The target is the quinol monooxygenase YgiN from Cellvibrionaceae: MSEVNLLVRVSAKEEHIEELKAEMRKAQALTHQEAGCIRYQFYQDRKVPHMFYVQECYKDKTAFLAHANSDHMAAYLATTEGMIQSVDMHKVDPV

The starting binder is a nanobody: QWQLVESGGGLVQAGGSLRLSCTASGFISDELFMGWYRQTAGNEREWVAFISYLGRARYADSVKGRFTISRDNAKNTVYLQMNSLKPEDTAVYYCAAWDLYRGFKKHWGQGTPVTVSS

Here is the predicted structure of the unmutated complex.
């Protein structure tokens, strides 16, 4: 089964930038403990502080579904619901 | 287009049980969360429970041990078994569906009223 690669752009509500960063750090740390997570990294845009990017890679679809079904991602979703302006997600392949 | 249709609401005495169901139609993926929220007049919508596609469930503290969420993926249906109902559980119950990346923009059903009489 092929690796699952995602590129995600997250726009935070400006009043929630620091709160969202804290939740992102927690989610990142716990996601790294998943057996099937190859890469999970949040980045903040150098020029646009409310803009974040996420690089995600899982060894297969089963690993991605384990991530999606994890307690820590459920907690992240619940805590950050009011902090996010928009999300754009792209499933991608390496070239 | 997604459509969510709830059923199973009604009037029940305290201590009783109800089973809510919600059937999704339209484009459905294996990344989909489904769940239940409830709302009383003049208050914000309160999370009750959700379940991932693979059956991982979470519950609000106020309902743990009394409510059970489950899903039948072959029927695109989620269920909320509500036991040991209390007057405080009286609300309009809404089914919701979302994916991991769009949880801030949930799809909602019309709601099904539940009244628990003392």
């Amino acid at each position: 089964m092929s690796e699952v690669n995602l590129l995600v752009r997250v726009s935070a509500k400006e009043e929630h930038i620091e709160e969202l960063k804290a939740e992102m750090r927690k989610a990142q740390a716990l996601t790294h403990q998943e057996a099937g997570c190859i890469r999970y990294q949040f980045y903040q845009d150098r020029k646009v502080p409310h803009m974040f990017y996420v690089q995600e890679c899982y060894k297969d679809k089963t690993a991605f579904l384990a991530h999606a079904n994890s307690d820590h991602m459920a907690a992240y979703l619940a805590t950050t619901e009011g902090m996010i302006q928009s999300v754009d997600m792209h499933k991608v392949d390496p070239v | 287009q997604w459509q969510l249709v709830e059923s199973g609401g009604g009037l029940v005495q305290a201590g009783g049980s109800l089973r809510l169901s919600c059937t999704a139609s339209g484009f459905i993926s294996d990344e989909l969360f489904m769940g239940w929220y409830r709302q009383t007049a003049g208050n914000e919508r309160e999370w009750v429970a959700f379940i991932s596609y693979l059956g991982r469930a979470r519950y609000a503290d106020s309902v743990k041990g009394r409510f059970t969420i489950s899903r039948d993926n072959a029927k695109n249906t989620v269920y909320l078994q509500m036991n040991s109902l209390k007057p405080e559980d009286t609300a309009v119950y809404y089914c919701a569906a979302w994916d991991l990346y769009r949880g801030f923009k949930k799809h909602w059903g019309q709601g099904t009223p539940v009244t628990v009489s003392s």

The target site spans helices bearing K61, F64, L65, A68, N69, D71, A74 and L77, strands bearing E56, V87, D88, M89 and K91, and loop residues such as K13 and E81. Numbering runs sequentially along each chain, without an antibody scheme.

All structures and binding outcomes here are computed, not measured. Each mutant is built from and compared with the best design so far, called the reference.

## Mutant 1: Y101→V

The starting nanobody has no reliable pose, so its contacts are unknown. What does Y101→V in CDR3 do?

Result: The mutant is predicted to bind worse, and Y101 stays. Its placement is also uncertain, so no contacts explain the loss.

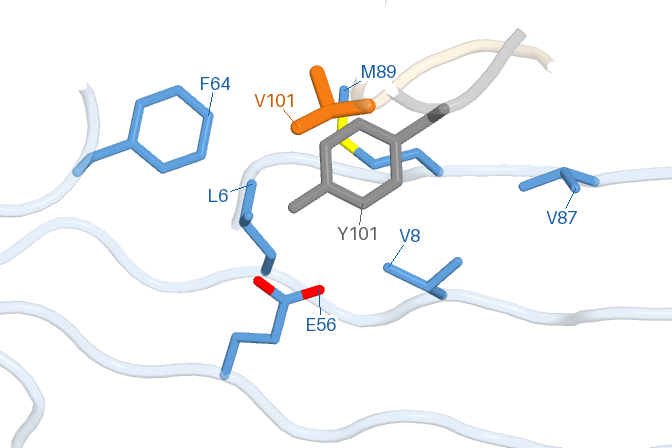
Y101→V near target E56, F64 and M89, with the old side chain gray, the new one orange and target residues blue. The close-ups each come from a single predicted structure, whose polar contacts are dashed; the text follows the consensus of the predictions, so the two can differ.

## Mutant 2: R56→N

Binder R56, in CDR2, likewise has no known partners. How does the shorter, neutral side chain of R56→N fare?

Result: Predicted affinity rises, and this becomes the reference. A credible pose appears, with N56 against target D71. Asparagine may fit this spot more easily than arginine.

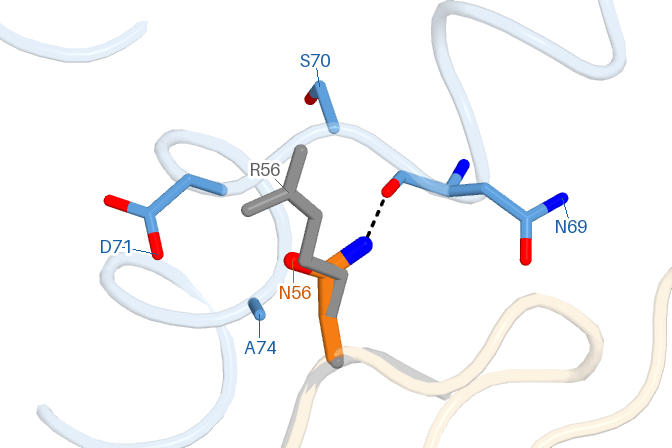
R56→N near target N69 and D71, with the old binder laid onto the new pose.

## Mutant 3: CDR1 and CDR2

In CDR1, D30 forms a salt bridge with target K61 and touches L65, while E31 pairs with target K91 and touches F64. In CDR2, F50 covers target A74, L77 and A78, and N56 meets D71. What follows from D30→I, E31→Q, F50→D and N56→T?

Result: The predicted loss is large, no dependable pose remains, and the reference stands. Placing aspartate against a hydrophobic patch is a plausible cause, though no edit is isolated.

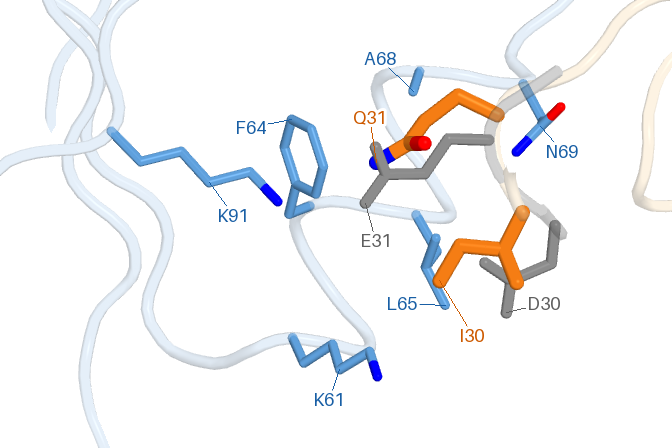
E31→Q and D30→I near target K61, L65 and K91.

## Mutant 4: All three loops

F33 in CDR1 touches target L77, S52 and the Y53 backbone in CDR2 hydrogen-bond to target N69, and F104 in CDR3 rests on target S86 and V87. What about F33→L, S52→Y, Y53→S and F104→L?

Result: This mutant is predicted to bind far worse and is dropped. It cannot be placed reliably. Tyrosine at 52 may crowd target N69, but any of the edits could contribute.

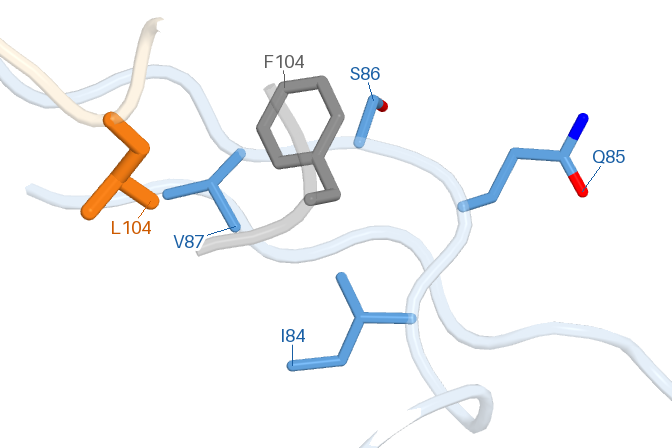
F104→L near target S86 and V87, with the mutant laid onto the reference pose.

## Mutant 5: F104→R

Binder F104 lies against the target strand at S86 and V87. What happens when F104→R puts a charge there?

Result: Predicted affinity is about level, so F104 stays. Arginine forms a salt bridge with target E56 and still touches V87, but binder Y101 loses its hydrogen bond to E56. The changes may cancel.

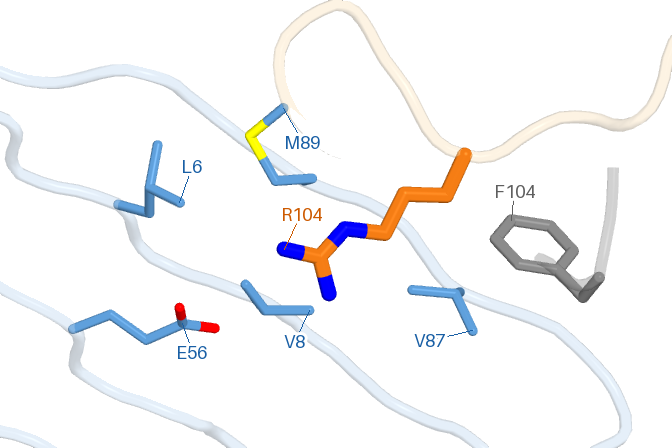
F104→R near target E56 and V87, with the old binder laid onto the new pose.

## Mutant 6: Positions 30, 50, 54 and 58

Binder D30 pairs with target K61, and F50 covers the patch around L77. In CDR2, L54 meets target N69, while R58 forms a salt bridge and a hydrogen bond with target D71. How do D30→N, F50→W, L54→Y and R58→E fare?

Result: Predicted affinity falls steeply, the pose becomes uncertain, and no edit is kept. Repulsion between the new E58 and target D71 may be part of the reason.

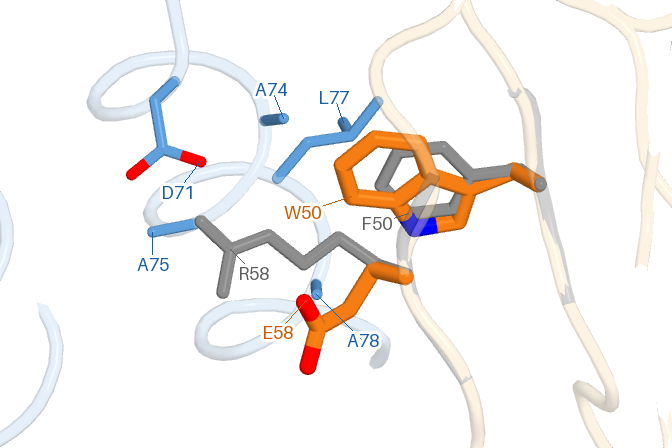
F50→W and R58→E near target D71, A74 and L77, with the mutant laid onto the reference pose.

## Mutant 7: Positions 50, 58, 100 and 102

Binder F50 and R58 both touch target A74. In CDR3, L100 contacts target A68 and M73, and R102 grazes M89. What comes of F50→W, R58→H, L100→Y and R102→V?

Result: The set is computed to be highly unfavorable and is discarded. No trustworthy pose emerges, perhaps because larger rings crowd the helices while the salt bridge to target D71 is lost.

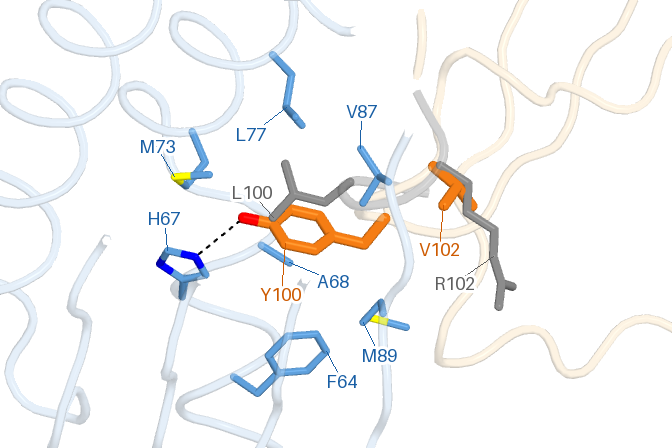
L100→Y and R102→V near target A68, M73 and M89.

## Mutant 8: Positions 53, 54, 58 and 101

The backbones of binder Y53 and L54 hydrogen-bond to target N69, and R58 pairs with D71. Binder Y101 sits among target L6, V8, F64 and M89 and hydrogen-bonds to E56. What do Y53→F, L54→V, R58→F and Y101→R do?

Result: A large predicted loss leaves the reference in place. The pose is unresolved, and removing either the charge at 58 or the ring at 101 could be responsible.

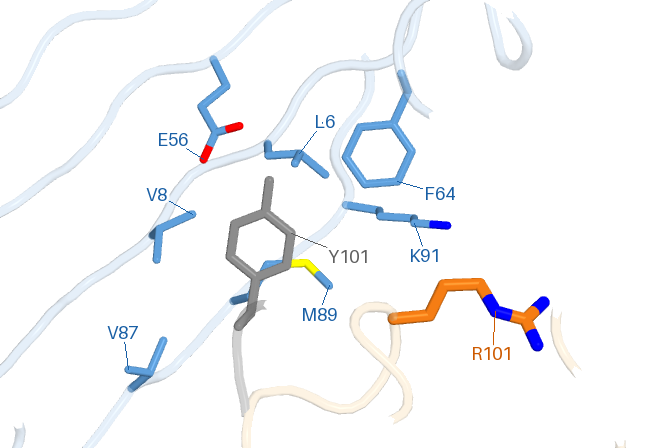
Y101→R near target E56, F64 and M89, with the mutant laid onto the reference pose.

## Mutant 9: E31→T

Binder E31 touches target F64 and forms a salt bridge with K91. What is the effect of E31→T?

Result: Predicted affinity falls, and the edit is rejected. With no reliable pose, the cause is unclear, though threonine's branched side chain may fit poorly.

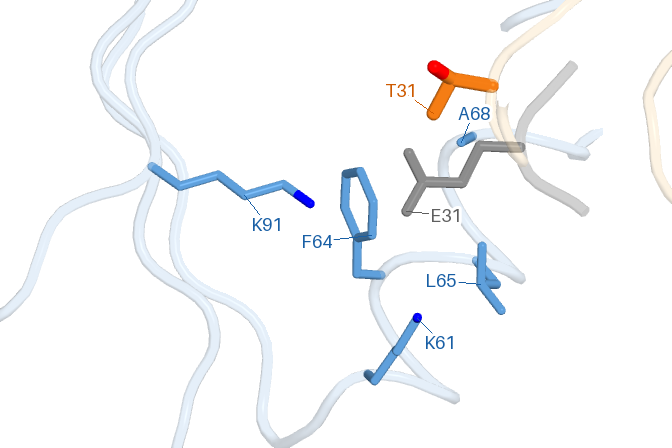
E31→T near target F64, L65 and K91.

## Mutant 10: E31→S

The reference still has E31 against target F64 and K91. What is the effect of E31→S?

Result: The modelled interface improves greatly, giving a new reference. Serine only brushes target F64, L65 and A68. Backbone hydrogen bonds form from binder D30 to target N69 and from binder Y101 to target K91, although S52 loses its bond to N69 and Y101 leaves L6 and V8. A small, unbranched residue probably lets the neighboring loops settle.

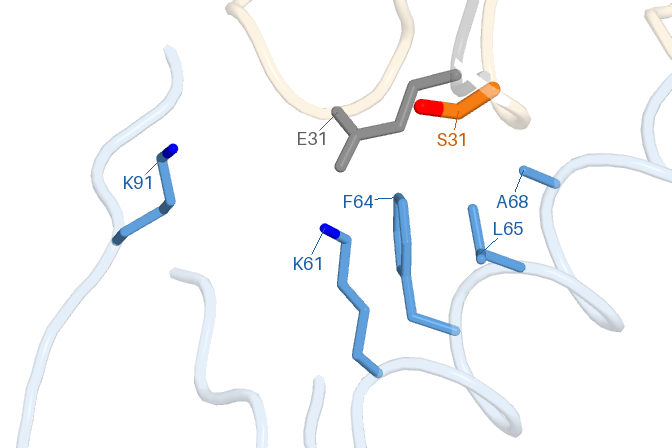
E31→S near target F64, L65 and A68.

## Mutant 11: S52→H

Binder S52 now makes only light contact with target N69. How does the larger side chain of S52→H fare?

Result: The modelled interface deteriorates sharply, so S52 stays. Histidine presses against N69, but the backbone bonds from binder Y53 and L54 to that residue disappear. Its bulk likely pushes CDR2 out of position.

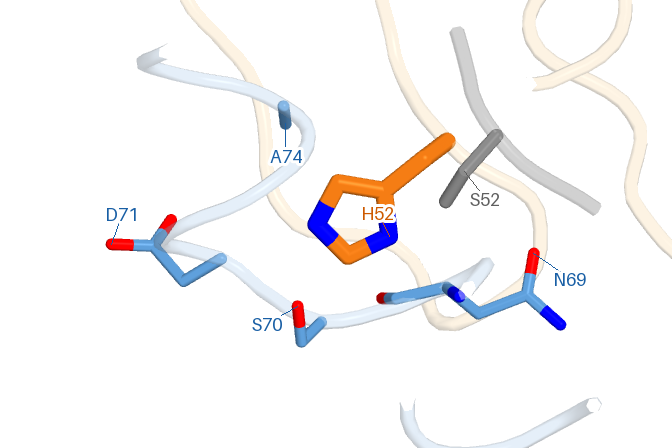
S52→H near target N69, S70 and D71.

## Mutant 12: R58→W

Binder R58 engages both the charge and the backbone of target D71 and lies along A74, A75 and A78. What does R58→W do?

Result: The mutant is predicted to bind far worse, and R58 is retained. No convincing pose survives, presumably because tryptophan cannot reproduce arginine's polar grip on D71.

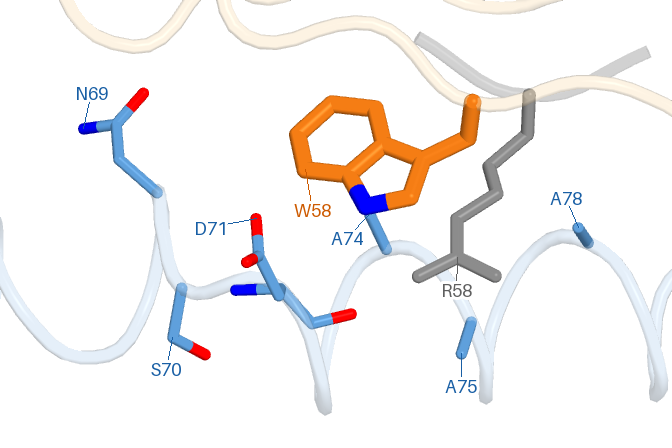
R58→W near target D71, A74 and A75.

## Mutant 13: G103→M

G103 in CDR3 skims target V87 and M89. What happens when G103→M adds a hydrophobic side chain?

Result: The edit is computed to be strongly unfavorable and is not kept. Methionine makes only slight contact with M89, and binder Y101 loses its backbone bond to target K91. A long side chain may distort the loop.

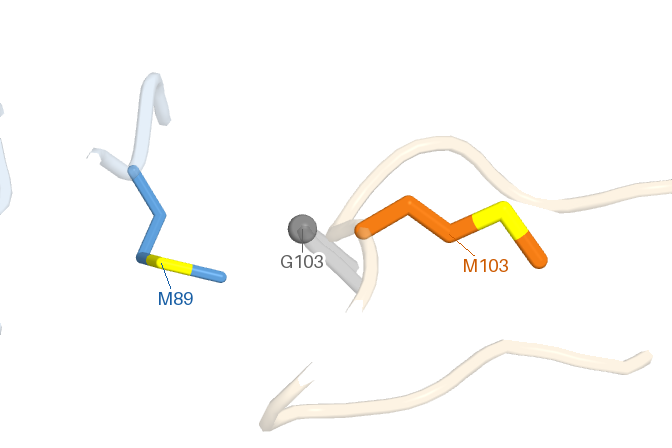
G103→M near target M89.

## Mutant 14: D30→E

Binder D30 touches target L65, and its backbone hydrogen-bonds to N69. What does one extra methylene, in D30→E, change?

Result: A predicted gain makes this the reference. Glutamate has the same partners, so the contacts do not explain the improvement.

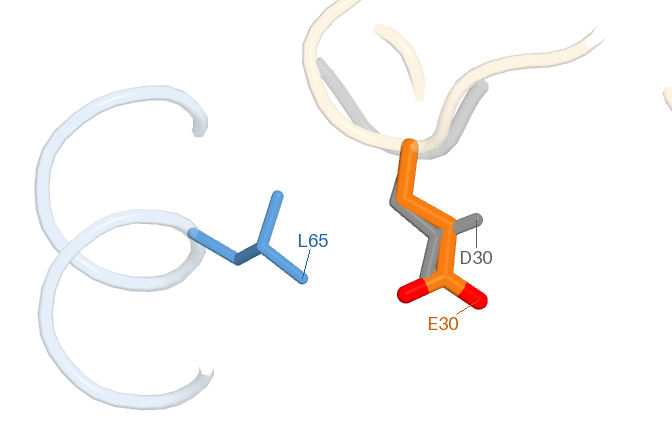
D30→E near target L65.

## Mutant 15: Positions 52, 56, 100 and 104

Binder S52 grazes target N69, whose backbone hydrogen-bonds with binder N56. Binder L100 touches target A68 and L77, and F104 touches V87. What follows from S52→N, N56→R, L100→V and F104→G?

Result: Predicted affinity falls a long way, and the reference holds. N52 bonds to the target N69 backbone and R56 pairs with D71, but the pose shifts. V100 and G104 reach only target L77, while framework Y37 and W47 lose target E81 and A78, respectively. The new polar contacts apparently cannot repay the lost packing.

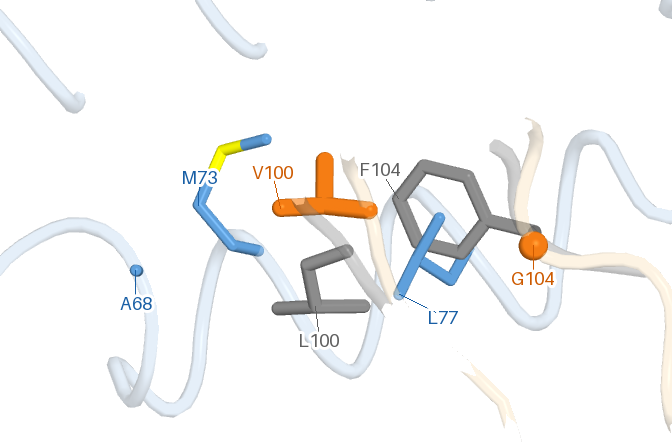
L100→V and F104→G near target A68, M73 and L77, with the old binder laid onto the new pose.

## Mutant 16: Positions 33, 54, 103 and 104

Binder F33 touches target L77, L54 meets target N69, G103 skims target M89, and F104 rests on target V87. What follows from F33→Y, L54→A, G103→S and F104→R?

Result: The mutant is predicted to bind better, and all four edits are kept. Y33 adds a hydrogen bond to the target A68 backbone, A54 preserves the bond to N69, S103 makes only light contact, and R104 pairs with target E56. Binder E44 and K105 also gain salt bridges with target K13 and D88, respectively. This wider polar network may explain the gain, but no single edit earns the credit, and F104→R alone is about neutral in mutant 5.

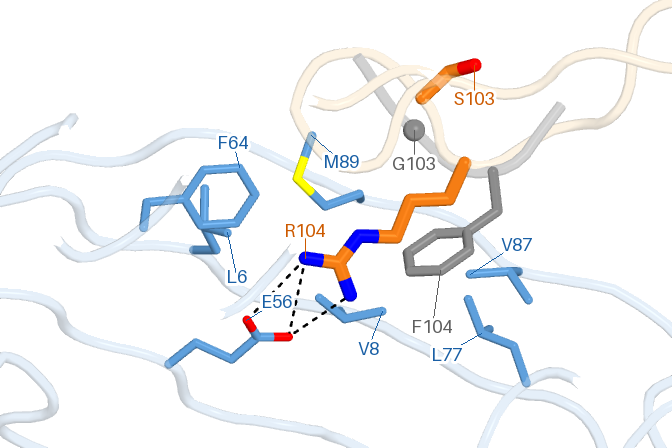
F104→R and G103→S near target E56, V87 and M89.

## What this target wants

Mutant 16 is the best design overall and is predicted to bind far better than the start. It carries D30→E, E31→S, F33→Y, L54→A, R56→N, G103→S and F104→R.

Its sequence is: QWQLVESGGGLVQAGGSLRLSCTASGFISESLYMGWYRQTAGNEREWVAFISYAGNARYADSVKGRFTISRDNAKNTVYLQMNSLKPEDTAVYYCAAWDLYRSRKKHWGQGTPVTVSS

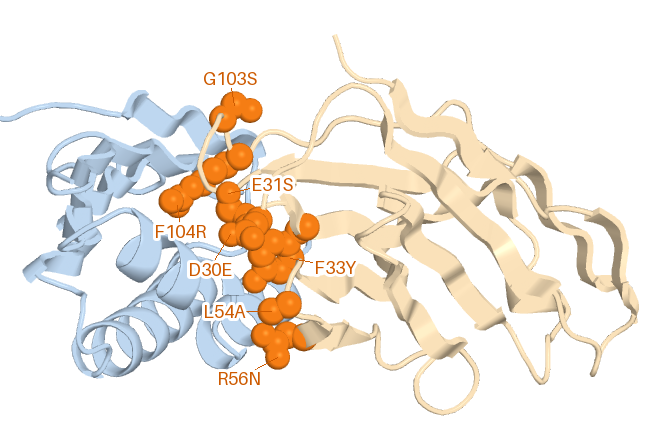
The final complex, with the target pale blue, the binder pale orange and side chains that differ from the start as orange spheres.

The predictions favor a binder that surrounds target N69 with hydrogen bonds, from the backbone at 30, 53 and 54 and from asparagine at 56, while arginine at 58 holds target D71. They prefer small serines at 31 and 52, and glutamate over aspartate at 30.

Hydrophobic side chains at binder 33, 47, 50 and 100 cover the target's helical face around A74, L77 and A78, and tyrosine at 101 lies against target F64 and K91. Complementary charges complete the modelled interface, with binder E44, R104, K105 and K106 meeting target K13, E56, D88 and E81, respectively.

The predictions argue against bulk at 52 or 103, threonine at 31, arginine at 56, and replacing R58 or Y101. An added contact seems a poor trade when it displaces the binder's backbone hydrogen bonds.